The binder, a nanobody, covers a patch of helix, strand and loop where exposed hydrophobic side chains lie among acidic ones. Its target is a sugar-non-specific nuclease inhibitor NuiA-like protein from Adhaeribacter.

Target sequence: MAEVNAPAVDIFMKNLQERCEGLFYLSESEYPLEPIILEVSDTAAVTNADVLKLAGQPEDAPVEVVDLPYFLRNQTADVPDPDEFIQTMVQRFRDLQAFLLAQLQEVKVYRIGRREIQVYALGKLNQSQLAGFKTTSVET

Starting nanobody: DVQLQASGGGSVQAGGSLRLSCVASQNVYSFRYMGWYRQVPGSQRERVALIFNGVTDYAGSVEGRFTISRDNAKNSIYLQMNNLKPEDSAVYYCRATSDSDYWGQGTQVTVSS

This is the structural model for those sequences.
């Protein structure tokens, strides 16, 4: 019999992968949304320093934390006179946001560094794993 | 207050190529949706090509022949039109959308058989 947590995590990650497929974050560059899962000792005790370490970033890198709706505000906002393609893409971002907020606890978006900002949108999946997506925002 | 200036239209024979340009008065990466539309008199304006958050989409009638691209340093988007056909004749408009909707003035493309 498979572990209860393993099948649920696999299902969540397959769903997340499907929802991220073909989505890009628009900045001065376009980077894909890449599903990610991170192992931690205790998700209740995660600090910005822990995220920096897991992301392989310098321990003194600047970190800004924002919420997910704010981070995706430009992808989820209404568009004037949208055609079917535009409406579908906006809906995909809305569905991804809703999925993450429903399935994860305490979702935070960690914006790491300057100019080429490494972005980790992460929430608590269980007591030992953070999940969500990563991307890159170029802001000069 | 965004201004979009479309250019690059003209007359070509069927099979020819043209490159349309659209210069924005502000950063093109500040728009979520950018694209090209075309209109023949008496018809509705139709989508030709679109960039949405790094994803491109094309009308079926132009796929494989037209390519949309973006140049952030020049605040511009382009439409490279290859293997032009008489049915591609139209006024081409660029569009840029964020919280508001902006349209260029149009540039005429005429393809003779």
């Amino acid at each position: 019999m498979a572990e209860v947590n393993a099948p649920a995590v696999d299902i969540f990650m397959k769903n997340l992968q499907e929802r991220c497929e073909g989505l890009f974050y628009l900045s001065e560059s376009e980077y894909p949304l890449e599903p990610i899962i991170l192992e931690v000792s205790d998700t209740a005790a995660v600090t910005n320093a822990d995220v920096l370490k897991l992301a392989g970033q310098p321990e003194d890198a600047p970190v800004e934390v924002v919420d997910l709706p704010y981070f995706l505000r430009n992808q989820t906002a209404d568009v004037p006179d949208p055609d079917e393609f535009i409406q579908t893409m906006v809906q995909r971002f809305r569905d991804l946001q809703a999925f993450l907020l429903a399935q994860l606890q305490e979702v935070k978006v960690y914006r790491i560094g300057r100019r080429e900002i490494q972005v980790y949108a992460l929430g608590k999946l269980n007591q030992s794993q953070l999940a969500g997506f990563k991307t890159t925002s170029v802001e000069t | 207050d965004v201004q979009l200036q479309a250019s690059g239209g003209g007359s070509v024979q069927a099979g020819g190529s043209l490159r349309l340009s659209c210069v924005a008065s502000q950063n093109v990466y500040s728009f979520r949706y950018m694209g090209w539309y075309r209109q023949v008199p008496g018809s509705q304006r139709e989508r030709v090509a679109l960039i949405f958050n790094g994803v491109t989409d094309y009308a079926g009638s132009v796929e494989g022949r037209f390519t949309i691209s973006r140049d952030n340093a020049k605040n511009s988007i382009y439409l490279q039109m290859n293997n032009l056909k008489p049915e591609d004749s139209a006024v081409y408009y660029c569009r840029a959308t964020s919280d508001s909707d902006y349209w260029g003035q149009g540039t005429q493309v005429t393809v003779s058989s």

All structures and effects on binding here are a prediction model's estimates, not measurements. Numbering is sequential along each chain, and substitutions are always in the binder. Each variant is made from, and compared with, the best so far, called the working design.

## Positions 33, 95 and 101

Tyr33 rests on target Ile86, Arg95 hydrogen-bonds to the backbone of target Pro80 and Asp81, and Asp101 lies against that proline. Can arginine in place of Tyr33, tyrosine in place of Arg95 and glutamate in place of Asp101 be regarded as beneficial?

No, the set is predicted to be detrimental, and no reliable pose emerges. Losing a hydrophobic contact or the backbone hydrogen bonds could be responsible.

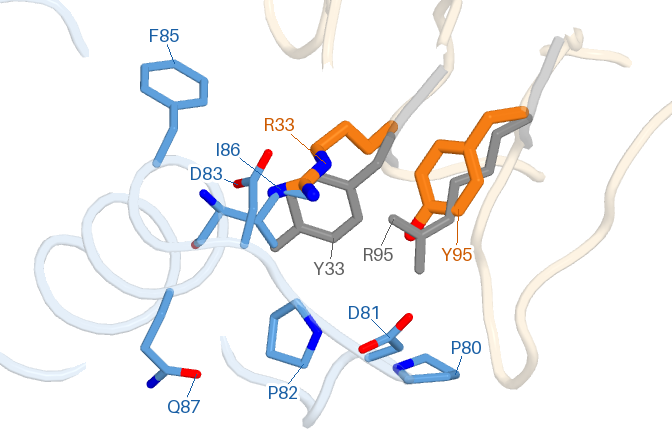
Arginine 33 and tyrosine 95, laid onto the earlier pose near target Pro80, Asp81 and Ile86, with old side chains gray, new ones orange and target residues blue. In every panel, a dashed line is a polar contact in that particular model; the description keeps to bonds found in a majority of the models.

## Positions 34, 52 and 100

Phe52 sits against target Phe85, Met89 and Val90, while Met34 and Ser100 make no steady contact. Do leucine in place of Met34, methionine in place of Phe52 and tyrosine in place of Ser100 damage binding?

They do; predicted binding suffers. The model cannot place this variant with confidence, and no single substitution can be blamed.

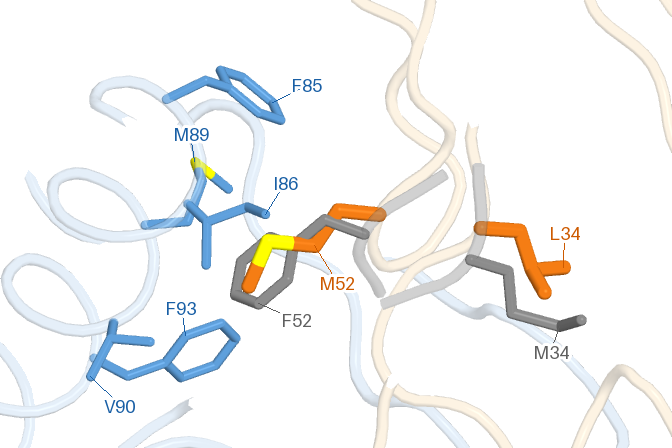
Methionine 52 and leucine 34, with target Phe85, Met89 and Val90.

## Position 54

Gly54 grazes target Phe24 and Glu30. If asparagine in place of Gly54 were the only difference, would binding remain the same?

No, it would be expected to decrease, and the pose becomes uncertain. This CDR2 turn may rely on glycine's small size or backbone flexibility.

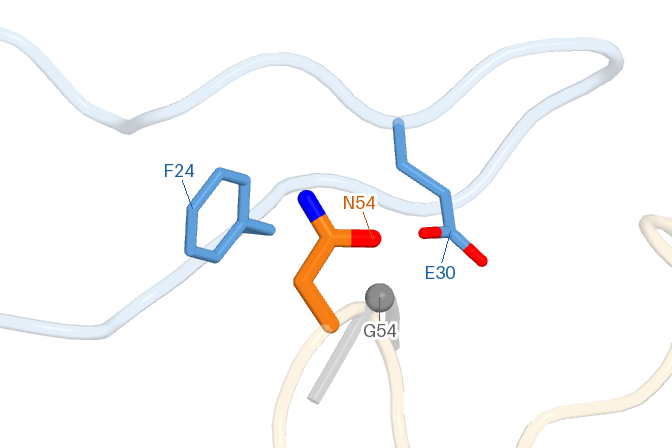
Asparagine 54 with target Phe24 and Glu30.

## Positions 31, 52 and 95

Phe31 brushes target Leu26, Phe52 meets the helix around target Met89, and Arg95 holds the target loop at Pro80 and Asp81. Do tryptophans in place of Phe31 and Phe52, with lysine in place of Arg95, benefit engagement?

No, they are modelled as detrimental, with no dependable pose. The larger rings may crowd the interface, or lysine may fail to reproduce arginine's hydrogen bonds.

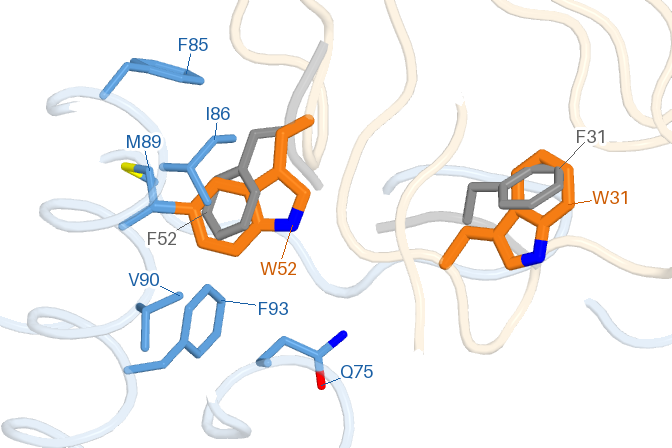
Tryptophans 31 and 52, with target Gln75, Phe85, Met89 and Phe93.

## Position 53

Asn53 leans on target Phe93. Does alanine in place of Asn53 damage binding?

It doesn't; predicted binding is stable, and the working design keeps asparagine. Alanine meets target Phe24, Leu26 and Glu30 instead, and the binder's Gly54 backbone hydrogen-bonds to Glu30. Phe52 loses target Val90 and Thr97 loses target Pro80, so gains and losses may cancel.

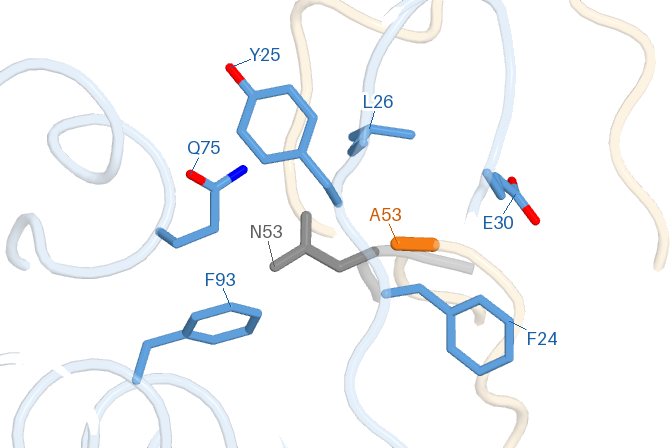
Alanine 53 with target Phe24, Leu26, Glu30 and Phe93.

## Positions 29, 99 and 101

Tyr29 lies along target Ser27 and Glu28, hydrogen-bonding to the latter; Asp101 touches target Pro80, and Asp99 only skims it. With arginine in place of Tyr29, glutamate in place of Asp99 and serine in place of Asp101, would binding remain the same?

No, computed binding would decrease, leaving no trustworthy pose. A positive charge near target Glu28 looks attractive but may not make up for tyrosine's packing, though the other substitutions could also be the cause.

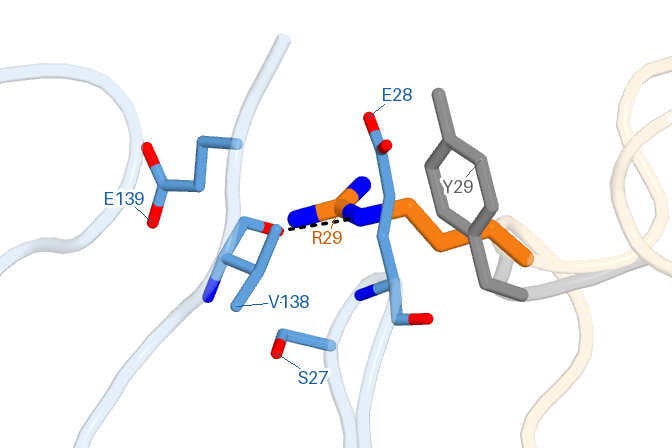
Arginine 29 with target Ser27 and Glu28.

## Position 53 again

The working design still has Asn53 against target Phe93. Can tryptophan in place of Asn53 be regarded as beneficial?

No, it is predicted to be detrimental, and the binder's placement is unclear. Since alanine is tolerated, the site probably lacks room for a large ring, despite its hydrophobic neighbours.

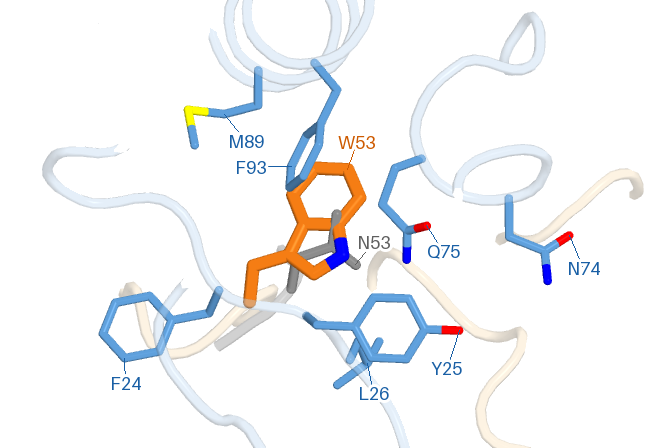
Tryptophan 53 with target Phe24, Leu26, Met89 and Phe93.

## Positions 32, 100 and 101

Arg32 hydrogen-bonds to the backbone of target Asn74, Ala77 and Asp78. Ser100 has no steady partner, and Asp101 touches target Pro80. Do aspartate in place of Arg32, leucine in place of Ser100 and phenylalanine in place of Asp101 damage binding?

They do; modelled binding suffers, and no convincing pose appears. Aspartate is a plausible suspect, since it cannot donate arginine's hydrogen bonds and brings negative charge to an acidic loop, but it is not tested alone.

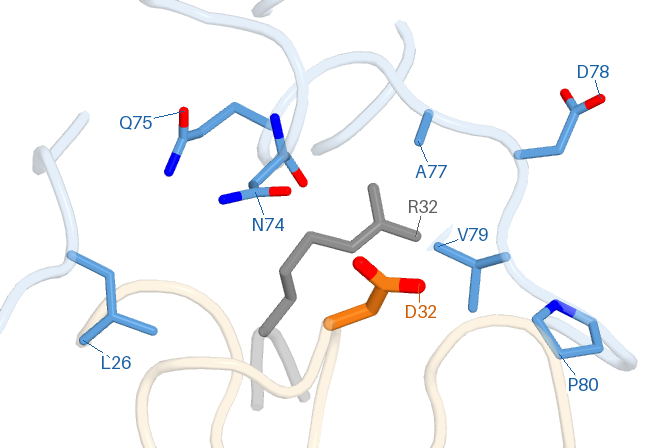
Aspartate 32 with target Asn74, Ala77 and Asp78.

## Positions 34, 52 and 53

Met34 makes no steady contact, Phe52 touches target Phe85, Met89 and Val90, and Asn53 touches target Phe93. With leucine in place of Met34, glutamate in place of Phe52 and alanine in place of Asn53, would binding remain the same?

No, predicted binding would increase greatly, and this becomes the working design. Glu52 keeps target Phe85 and Met89, Ala53 settles against target Phe24 and Leu26, and Leu34 still has no steady partner. The binder's Arg32 leaves target Ala77, gaining Phe93 and a hydrogen bond to the Gln75 backbone. Slimmer CDR2 side chains may let the binder seat differently, but alanine alone was neutral, and no substitution can take sole credit.

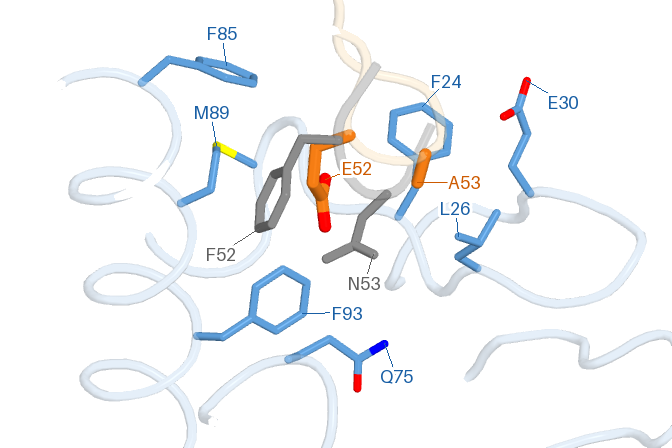
Glutamate 52 and alanine 53, with target Phe24, Leu26, Phe85 and Met89.

## Position 33

Tyr33 now nestles among target Val79, Ile86 and Met89. Is tryptophan in place of Tyr33 beneficial for engagement?

No, it is computed to be severely detrimental, with no settled pose. The wider ring probably overfills a space that suits tyrosine.

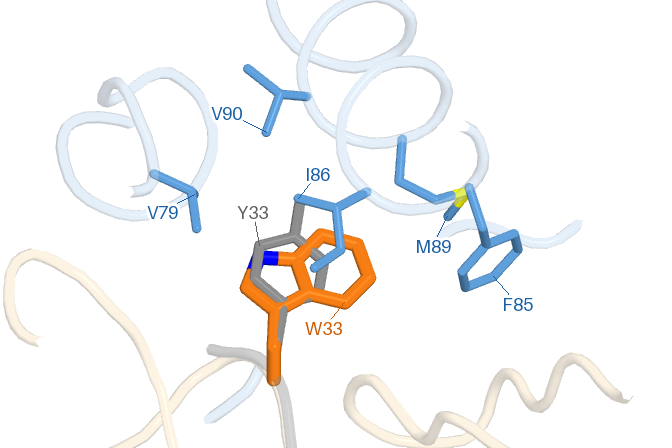
Tryptophan 33 with target Val79, Ile86 and Met89.

## Position 52

Glu52 lies against target Phe85 and Met89. Does methionine in place of Glu52 damage binding?

It does; predicted binding suffers. Methionine keeps both partners, while the binder's Val55 loses target Phe24, and Ala53 and Gly54 gain contact with target Glu30. These shifts don't clearly explain the result, but a more hydrophobic side chain is not automatically better on a hydrophobic patch.

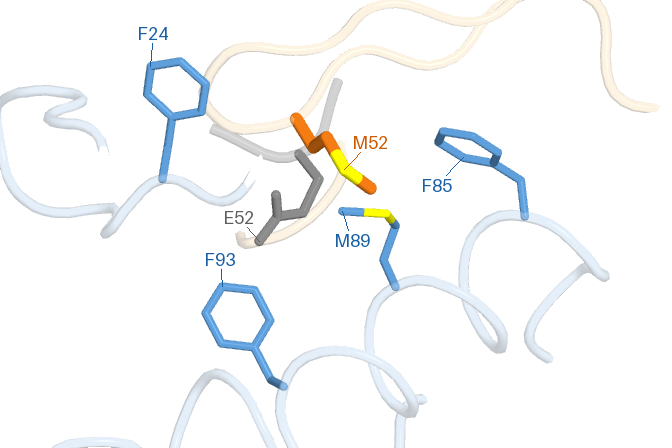
Methionine 52 with target Phe85 and Met89.

## Position 98

Ser98 is only just within reach of target Asp78, Val79 and Pro80. If aspartate in place of Ser98 were the only difference, would binding remain the same?

Yes, it would be expected to stay about the same, and serine is retained. Aspartate is just as peripheral, so its charge probably faces solvent.

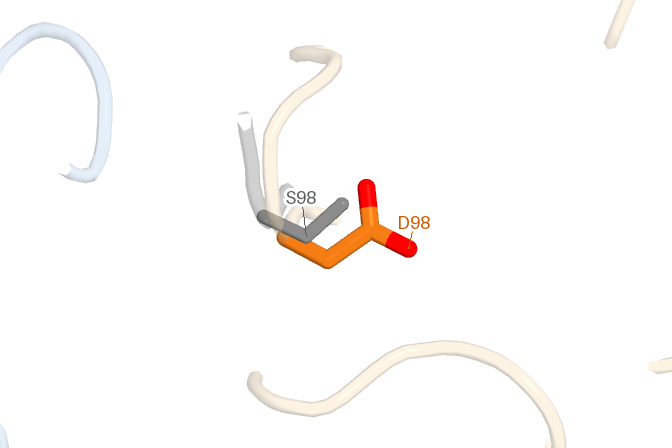
Aspartate 98, with no target residue close enough to be drawn.

## Position 33 again

Tyr33 remains against target Val79, Ile86 and Met89. Can proline in place of Tyr33 be regarded as beneficial?

No, it is predicted to be highly detrimental, and the model finds no credible pose. Proline lacks the ring's reach and may also distort the binder's backbone.

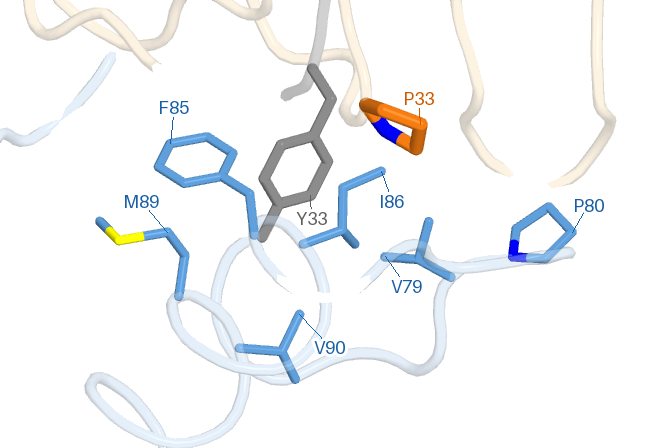
Proline 33, laid onto the earlier pose near target Val79, Ile86 and Met89.

## Positions 53, 54 and 57

Ala53 contacts target Phe24 and Leu26, Gly54 skims target Phe24 and Glu30, and Asp57 meets target Phe85. Do tryptophans in place of Ala53 and Gly54, with leucine in place of Asp57, damage binding?

They do; modelled binding suffers badly, and the pose is unresolved. Crowding against the target strand is likely, given the earlier single substitutions at 53 and 54. Leucine's own effect is unknown.

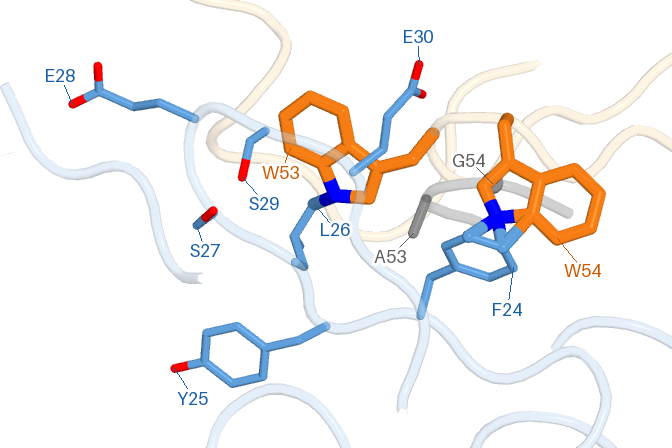
Tryptophans 53 and 54, with target Phe24, Leu26 and Glu30.

## Position 97

Thr97 only lightly touches target Val79, Pro80 and Ile86. If valine in place of Thr97 were the only difference, would binding remain the same?

No, predicted binding would increase, and valine joins the working design. It packs against target Val79 and Pro80; elsewhere, the binder's Arg47 gains target Phe85 and Arg32 loses target Phe93. Exchanging a hydroxyl for a methyl preserves the shape and probably suits these nonpolar neighbours better.

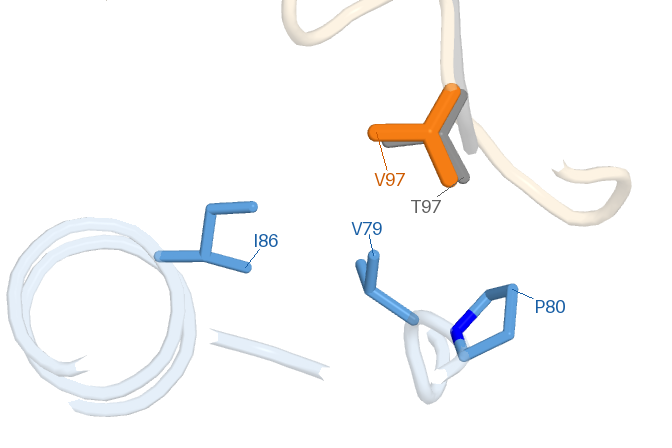
Valine 97 with target Val79, Pro80 and Ile86.

## Positions 33, 54 and 101

Tyr33 contacts target Val79, Phe85, Ile86 and Met89, and Gly54 grazes target Phe24 and Glu30. Asp101 touches target Pro80, near the like-charged Asp81. Are valine in place of Tyr33, leucine in place of Gly54 and alanine in place of Asp101 beneficial?

No, together they are predicted to be strongly detrimental. Val33 reaches only target Ile86, Ala101 hardly meets target Pro80, and the binder's Arg47 and Leu50 lose helix contacts. Leu54 does pack against target Phe24 and Glu30, but the lost packing seems to outweigh this and any relief of charge repulsion.

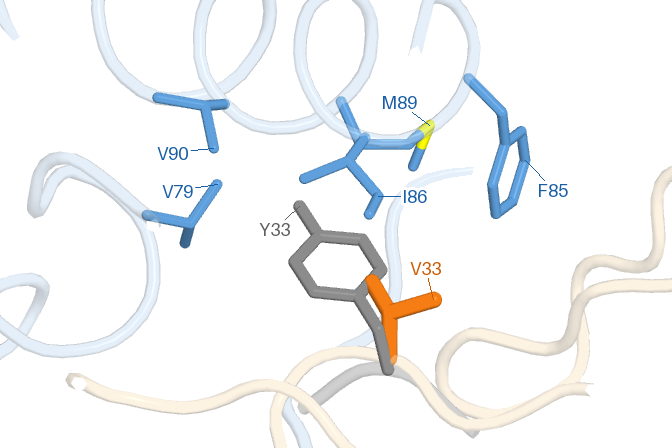
Valine 33 with target Val79, Phe85, Ile86 and Met89.

## What the target wants

The best design carries Leu34, Glu52, Ala53 and Val97. Its predicted binding is far better than the starting nanobody's, and its modelled interface is moderately confident.

Final nanobody: DVQLQASGGGSVQAGGSLRLSCVASQNVYSFRYLGWYRQVPGSQRERVALIEAGVTDYAGSVEGRFTISRDNAKNSIYLQMNNLKPEDSAVYYCRAVSDSDYWGQGTQVTVSS

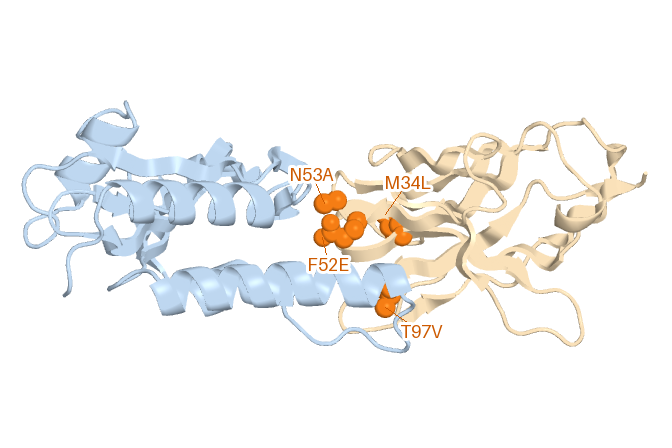
The final complex, with the target pale blue, the binder pale orange and side chains that differ from the start as orange spheres.

The predictions favor a binder that closely covers target Val79, Pro80, Phe85, Ile86 and Met89, using tyrosine at 33, a compact nonpolar valine at 97, and glutamate over methionine at 52. Beside target Phe24 and Leu26, they favor small residues: alanine at 53 and glycine at 54.

The binder's Arg32 and Arg95 supply hydrogen bonds to the target backbone, and Tyr29 rests on target Glu28. All seem worth keeping, although they are only changed in combinations. In the framework, Tyr37 and Arg47 meet target Asp83, and Arg70 forms a salt bridge with target Glu30, but these go untested.

The predictions argue against replacing Tyr33 with tryptophan or proline, putting a large ring at 53, or giving 54 a side chain. Throughout, they favor a close fit over added hydrophobic bulk.